# Mutations in a minibinder designed against a Leuconostoc YdhG-like protein

The binder covered a surface of a YdhG-like domain-containing protein from Leuconostoc in which strands and loops presented tyrosine, methionine and phenylalanine side chains alongside polar and basic ones. All structures and binding outcomes described here were predicted in silico, and none was measured.

Target sequence (possibly one domain of the protein): MTPARNFEAYFDDHEIPAQHLAQMQLVRQYVHEIYPAITERVAYAMPGFYPVEGKKATETLLFIMAQKNWLGIYAMPTFNATYQEFLAAEGLQTGKGSIQVPYDYPADKLRQLIGKIILENLRHFDFQVPESVLPFA

Starting minibinder, 85 residues: EEEEEEEEEEDFRIIKEAMKIVFPGEFSALRERLRAVKDDEDAFEEFIEELAVKFVENEEASEKTPWVMHYLQGNPGLMDRILRQ

On the target, M46, F63, M65, Q67 and Y74 lay in strands, while P3, Y44, A45, T58, K96 and S98 lay in loops. The binder met them mainly through helices 3 and 4, with a further contact from helix 1. Each round tested a binder mutation against the incumbent, the best design up to that point.

## Round 1: S62N

Binder S62, in helix 4, formed a hydrogen bond with target Q67. Replacing it with asparagine was predicted to diminish binding sharply. The variant could not be placed on the target with confidence. Asparagine can also form hydrogen bonds, so its greater size or different geometry may have been the obstacle.

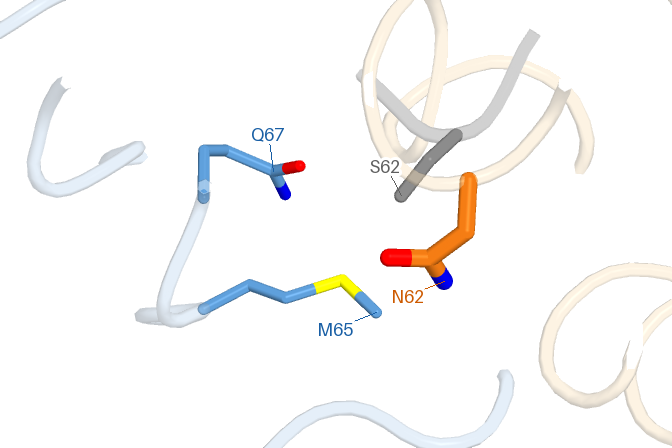
S62N beside target M65 and Q67, with the old side chain in gray, the new one in orange and target residues in blue. Throughout, dashed lines are the polar contacts of just the one model drawn; the discussion ignores those that don't recur across predictions.

## Round 2: E49M

In helix 3, binder E49 rested against target Y44 and hydrogen-bonded to its backbone. With methionine there, predicted affinity decreased greatly, and no reliable binding mode emerged. Methionine offers similar reach but lacks a strongly polar tip, which suggested that the backbone hydrogen bond mattered.

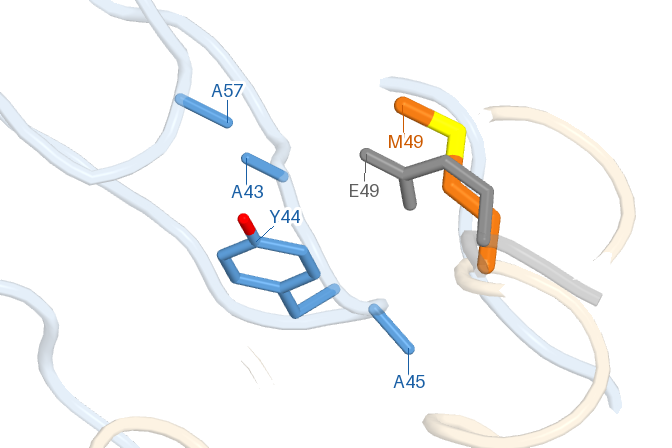
E49M with target A43, Y44, A45 and A57.

## Round 3: H70R

H70R altered a helix 4 histidine that lay against target T58. The mutation was expected to reduce affinity severely. The resulting complex was too uncertain to interpret, although a long, positively charged arginine might have been hard to accommodate in place of a compact ring.

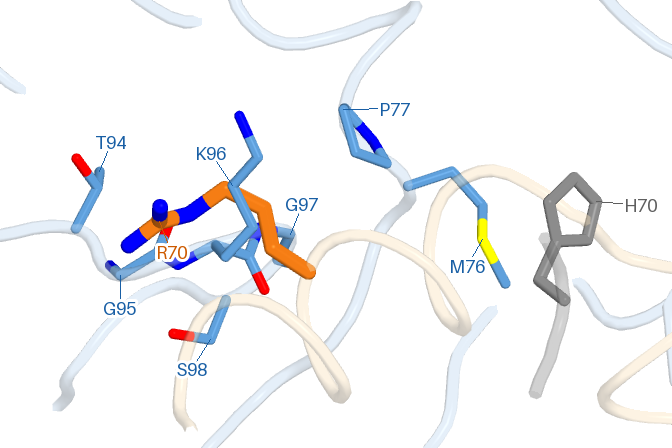
H70R, overlaid on the earlier design's pose, with target M76, P77 and T94 through S98.

## Round 4: S62V

Valine replaced binder S62, the hydrogen-bonding partner of target Q67. Predicted binding was greatly reduced, and the binder's position became uncertain. Valine has no hydroxyl to offer Q67, and its branched side chain favors helices only weakly; either could have contributed.

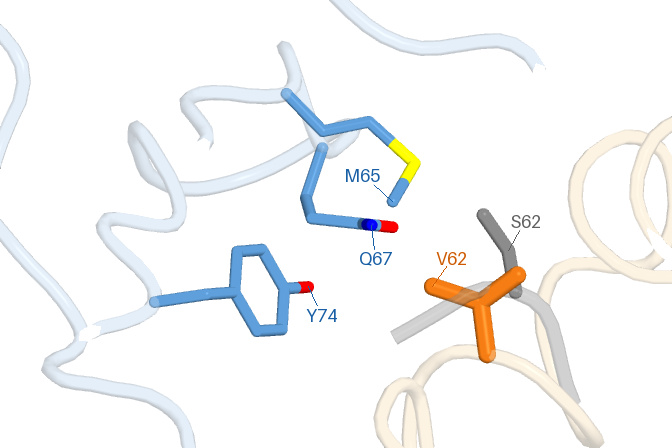
S62V, superimposed on the earlier design's pose, near target M65, Q67 and Y74.

## Round 5: D11A

Binder D11 reached from helix 1 to form a salt bridge with target K96. Shortening it to alanine was predicted to impair binding heavily. No dependable complex was obtained. Alanine cannot pair with a lysine's charge, so the mutation plausibly removed an anchor between helix 1 and this target loop.

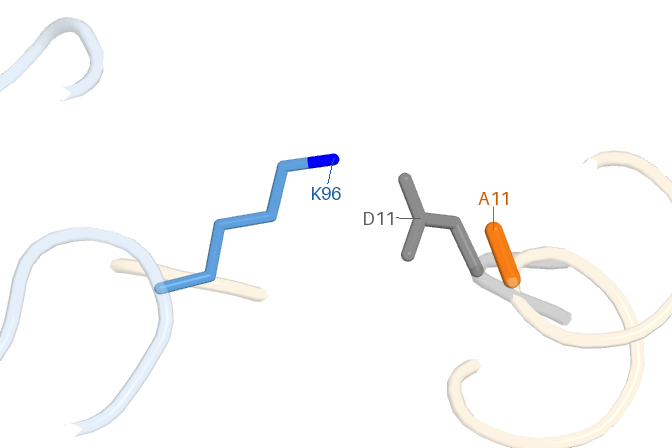
D11A opposite target K96.

## Round 6: A52W

A52W placed tryptophan in helix 3, where the alanine methyl group had touched target Y44. A large decrease in predicted affinity followed, with no well-defined bound arrangement. Aromatic rings can stack favorably, but a helix already this close to the tyrosine probably left no room for an indole.

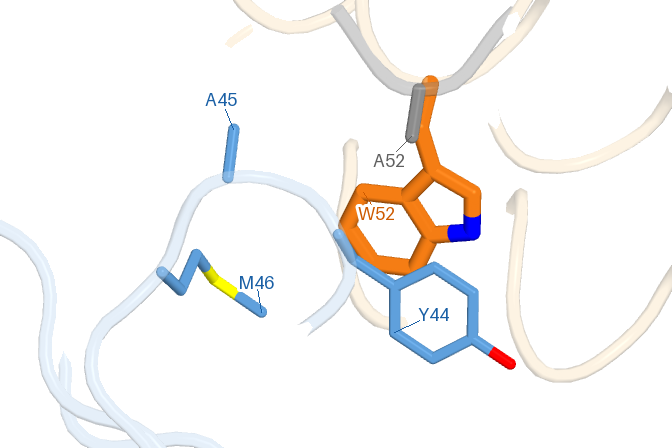
A52W next to target Y44, A45 and M46.

## Round 7: M69N

Binder M69 contacted target Y44 from helix 4. Asparagine at this position was predicted to diminish binding substantially. The model did not settle on a convincing complex. A flexible, nonpolar methionine can mold itself against an aromatic ring, and the shorter, polar asparagine was probably a poor substitute.

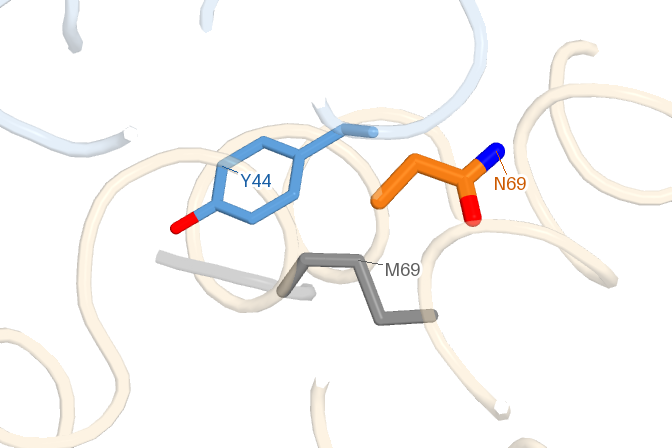
M69N, laid over the earlier design's pose, beside target Y44.

## Round 8: I14R

Binder I14, in helix 1, made only glancing contact with target K96. Its mutation to arginine was expected to reduce affinity markedly, and left the docking unresolved. So slight a contact did not explain the loss. Arginine may have repelled K96, competed for binder D11 or disturbed the binder's own packing.

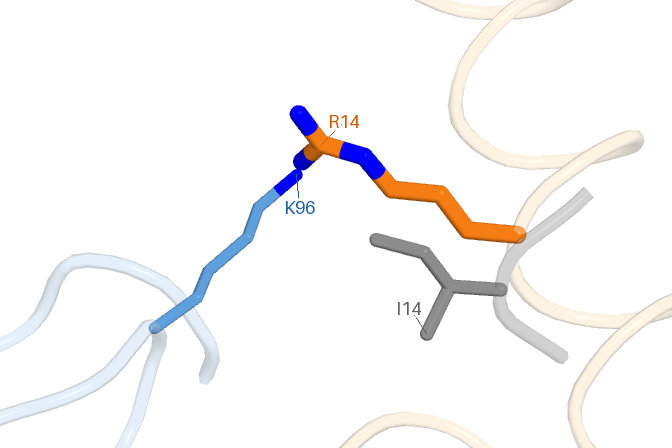
I14R near target K96.

## Round 9: S62L

Leucine was substituted for binder S62, which hydrogen-bonded to target Q67. Predicted affinity decreased steeply, again without a trustworthy pose. Leucine suits helices well, so helix preference was unlikely to be the shared problem here. Asparagine, valine and leucine are all larger than serine, which pointed to a tight site suited to a small hydroxyl.

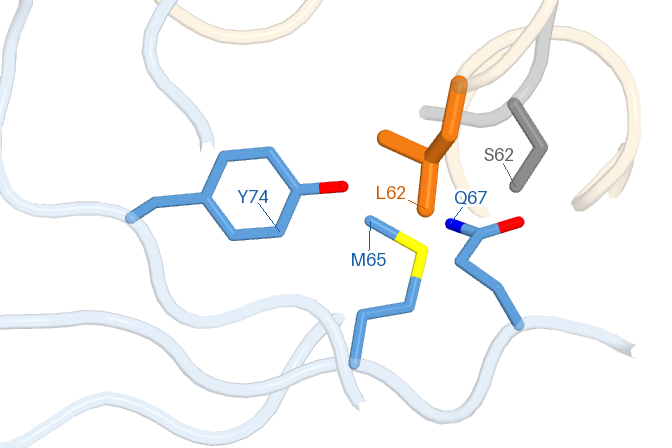
S62L, overlaid on the earlier design's pose, with target M65, Q67 and Y74.

## Round 10: E49L

E49L exchanged the glutamate that touched target Y44 and bonded to its backbone for leucine. This was predicted to impair binding severely. The variant had no credible placement on the target. As with methionine, nonpolar bulk apparently could not replace a side chain able to hydrogen-bond to the loop.

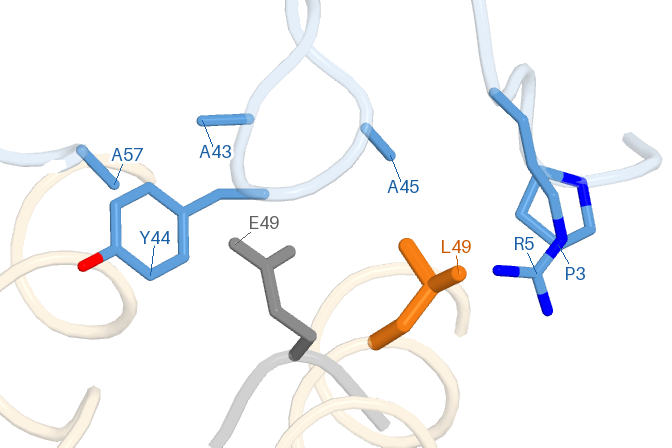
E49L among target P3, R5, A43, Y44, A45 and A57.

## Round 11: E49Q

Glutamine replaced the same binder glutamate, with its side-chain contact and backbone hydrogen bond to target Y44. The mutation was predicted to boost binding greatly, and the variant became the incumbent.

Q49 kept both interactions and also touched target A43. Elsewhere, binder E41 formed a salt bridge with target K56, binder E63 met target W70, and binder H70 met target M76. The salt bridge from binder E59 to target K68 was lost, as was the contact between binder P66 and target F63. Glutamine retains glutamate's length and polarity and can donate hydrogen bonds as well as accept them. This may have seated the binder better in this background, though the scattered changes left the cause uncertain.

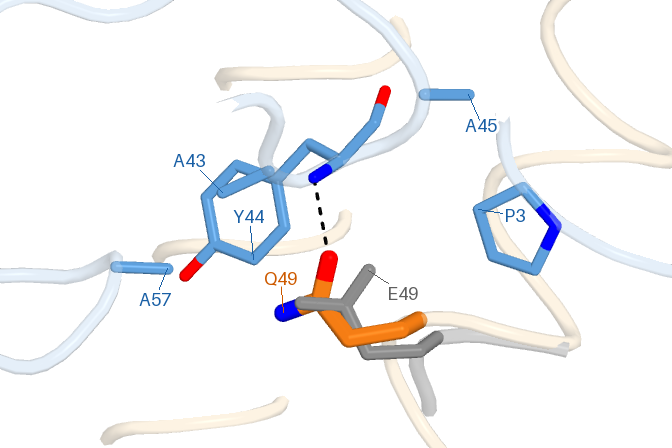
E49Q with target P3, A43, Y44, A45 and A57.

## Round 12: D11E

In the E49Q incumbent, binder D11 still paired with target K96, and D11E lengthened it by a methylene group. Predicted binding was drastically reduced, and the bound geometry could not be established. Because the charge was preserved, the result suggested that the position of the carboxylate also mattered.

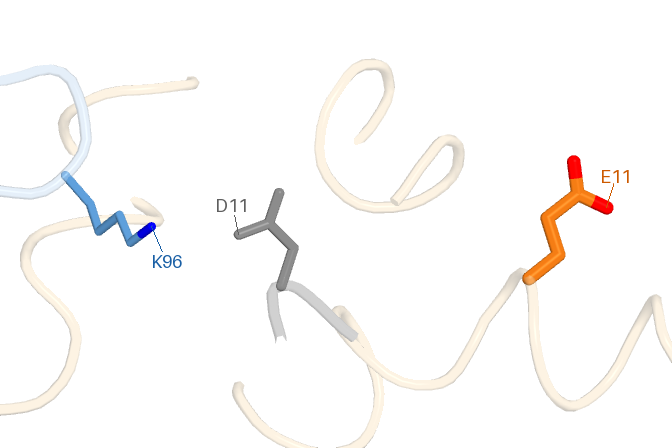
D11E, superimposed on the earlier design's pose, facing target K96.

## Round 13: P66A

Binder P66, in helix 4, nestled against target M46 and Y74. Alanine in its place was expected to reduce affinity and was not retained. A66 touched the same residues. Binder E45 gained a salt bridge with target R41, while binder Q49 lost contact with target A43. The proline ring may have filled this hydrophobic patch more fully or held the local backbone in a useful shape.

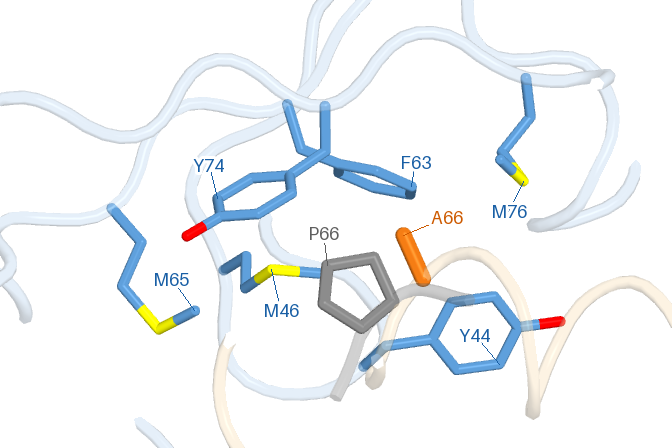
P66A with target Y44, M46, F63, M65, Y74 and M76.

## Round 14: E63R

E63R reversed the charge of a helix 4 residue that touched target W70, hydrogen-bonded to target S98 and made a backbone hydrogen bond with target Y74. Predicted affinity decreased. R63 still lay against W70, but both hydrogen bonds disappeared, along with the contact between binder Q49 and target A43. Arginine's side chain cannot accept hydrogen bonds as a carboxylate does, and its bulk may have shifted the backbone.

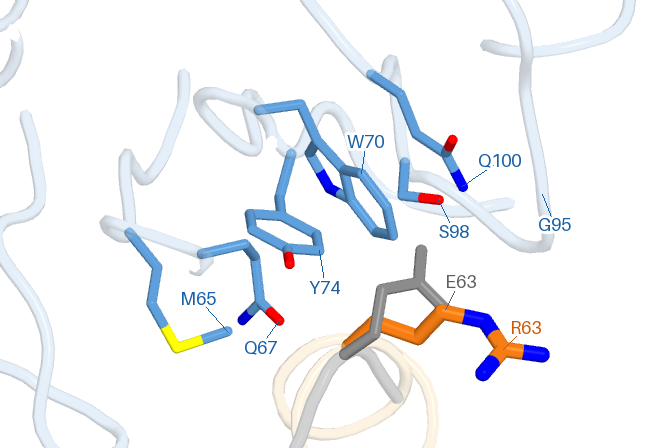
E63R among target M65, Q67, W70, Y74, G95, S98 and Q100.

## Round 15: D11G

Glycine replaced binder D11, removing the side chain that paired with target K96. The change was predicted to diminish binding strongly, and yielded no reliable complex. Glycine may also have loosened helix 1, but the results with alanine and glutamate favored a common explanation, the loss of a precisely placed salt bridge.

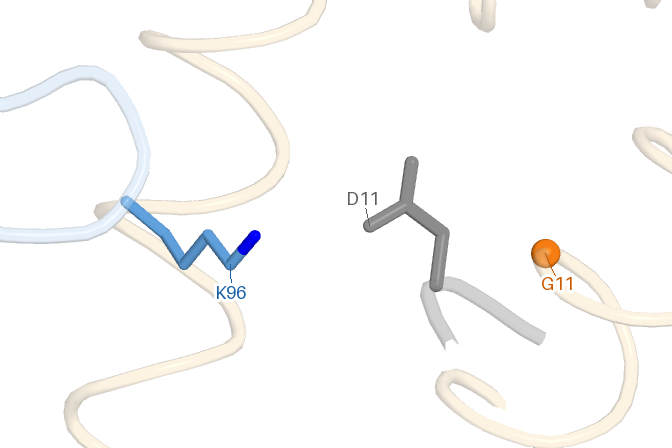
D11G, laid over the earlier design's pose, opposite target K96.

## Round 16: Q73D

Binder Q73, in the loop after helix 4, hydrogen-bonded to target Y44 and lay against both Y44 and T58. With aspartate there, predicted binding was improved, and the design carrying E49Q and Q73D became the incumbent.

D73 preserved these contacts. Binder E45 gained a salt bridge with target R41, and binder E63 added contact with target S98 and a hydrogen bond to target Q100. Binder Q49 no longer touched target A43, nor binder H70 target T58. A short carboxylate may have been a better partner for the tyrosine, or the gain may have come from the small rearrangements elsewhere.

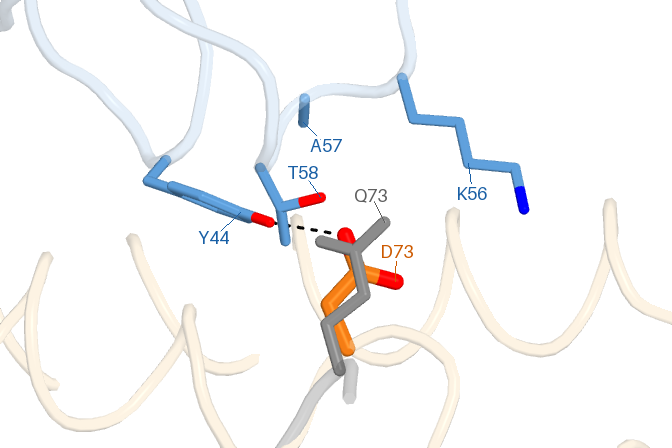
Q73D beside target Y44, K56, A57 and T58.

## Round 17: Q49E

Q49E restored the original glutamate while keeping D73. In the incumbent, binder Q49 touched target Y44 and hydrogen-bonded to its backbone. Predicted binding was essentially unchanged, so Q49 stayed.

E49 made the same interactions and also reached target A43, while the salt bridge between binder E45 and target R41 was lost. Glutamine's large advantage in round 11 therefore appeared to depend on context, and could not be read as a rule against negative charge here. The contacts did not reveal why D73 erased the difference.

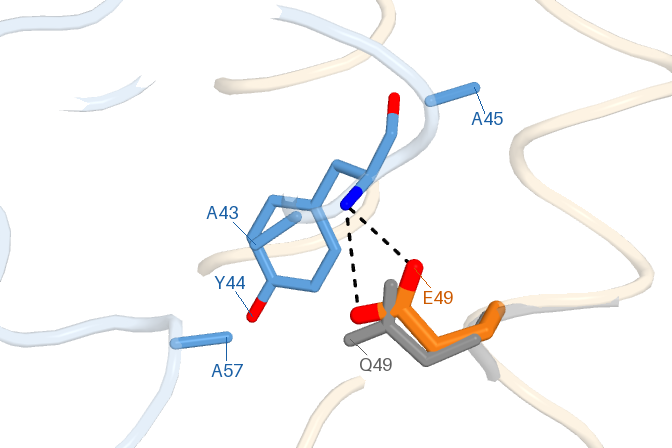
Q49E with target A43, Y44, A45 and A57.

## Round 18: H70M

Methionine replaced binder H70, which by then rested against target P77. Predicted affinity stayed about the same, and the incumbent was kept.

M70 contacted target T58, F63, A75 and M76, and binder E7 gained a salt bridge with target K96. However, binder E45 lost its salt bridge with target R41, and binder E63 lost its backbone hydrogen bond with target Y74 and its close packing against S98. These gains and losses may have canceled. Unlike the arginine tested in the starting design, uncharged methionine seemed compatible with this largely nonpolar patch.

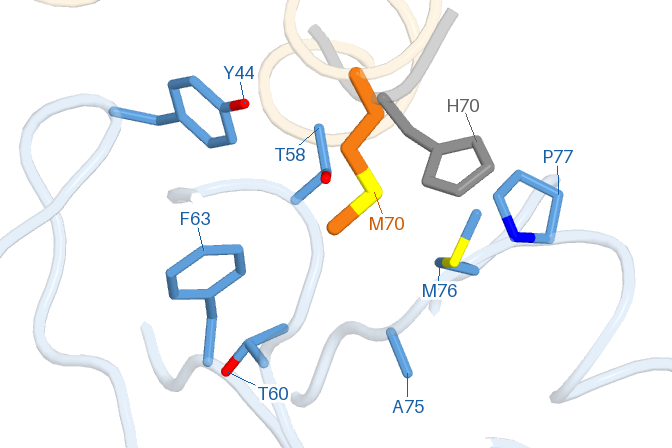
H70M among target Y44, T58, T60, F63, A75, M76 and P77.

## The final design and what the target favored

The best design carried E49Q and Q73D. Its interface was modeled with confidence, and it was predicted to bind far better than the starting design.

Final sequence: EEEEEEEEEEDFRIIKEAMKIVFPGEFSALRERLRAVKDDEDAFEEFIQELAVKFVENEEASEKTPWVMHYLDGNPGLMDRILRQ

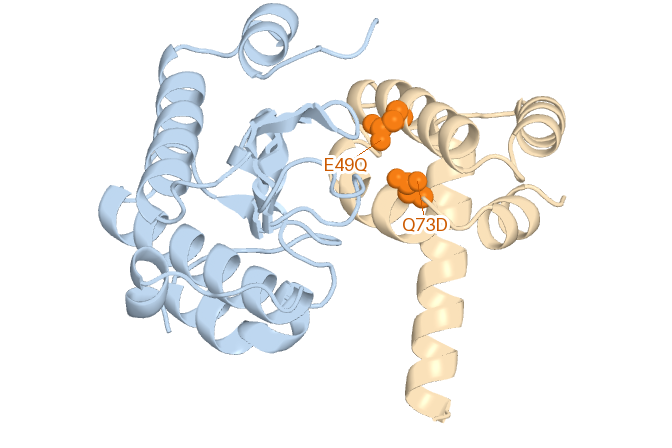
The final complex, with the target in pale blue, the binder in pale orange and the side chains that differ from the start as orange spheres.

The predictions favored surrounding target Y44 with closely fitted side chains: small A52, nonpolar M69, a hydrogen-bonding aspartate at binder position 73, and a polar residue at 49 that reached the target backbone. Glutamine served at 49, as did glutamate once D73 was present. Binder I48 also touched Y44, while V53 and V56 covered target M1, P3, A45 and M65, although these binder positions were not varied.

Along helix 4, the predictions favored serine at 62 for target Q67, glutamate at 63 for target S98 and Q100, and proline at 66 against target M46 and Y74. Position 70 accepted histidine or methionine. In helix 1, aspartate at 11 was the preferred partner for target K96, and even glutamate could not stand in for it.

The changes to avoid, on these predictions, were larger side chains at binder positions 52 and 62, nonpolar ones at 49, a short polar one at 69, alanine at 66, replacement of D11, and arginine at 14, 63 or 70.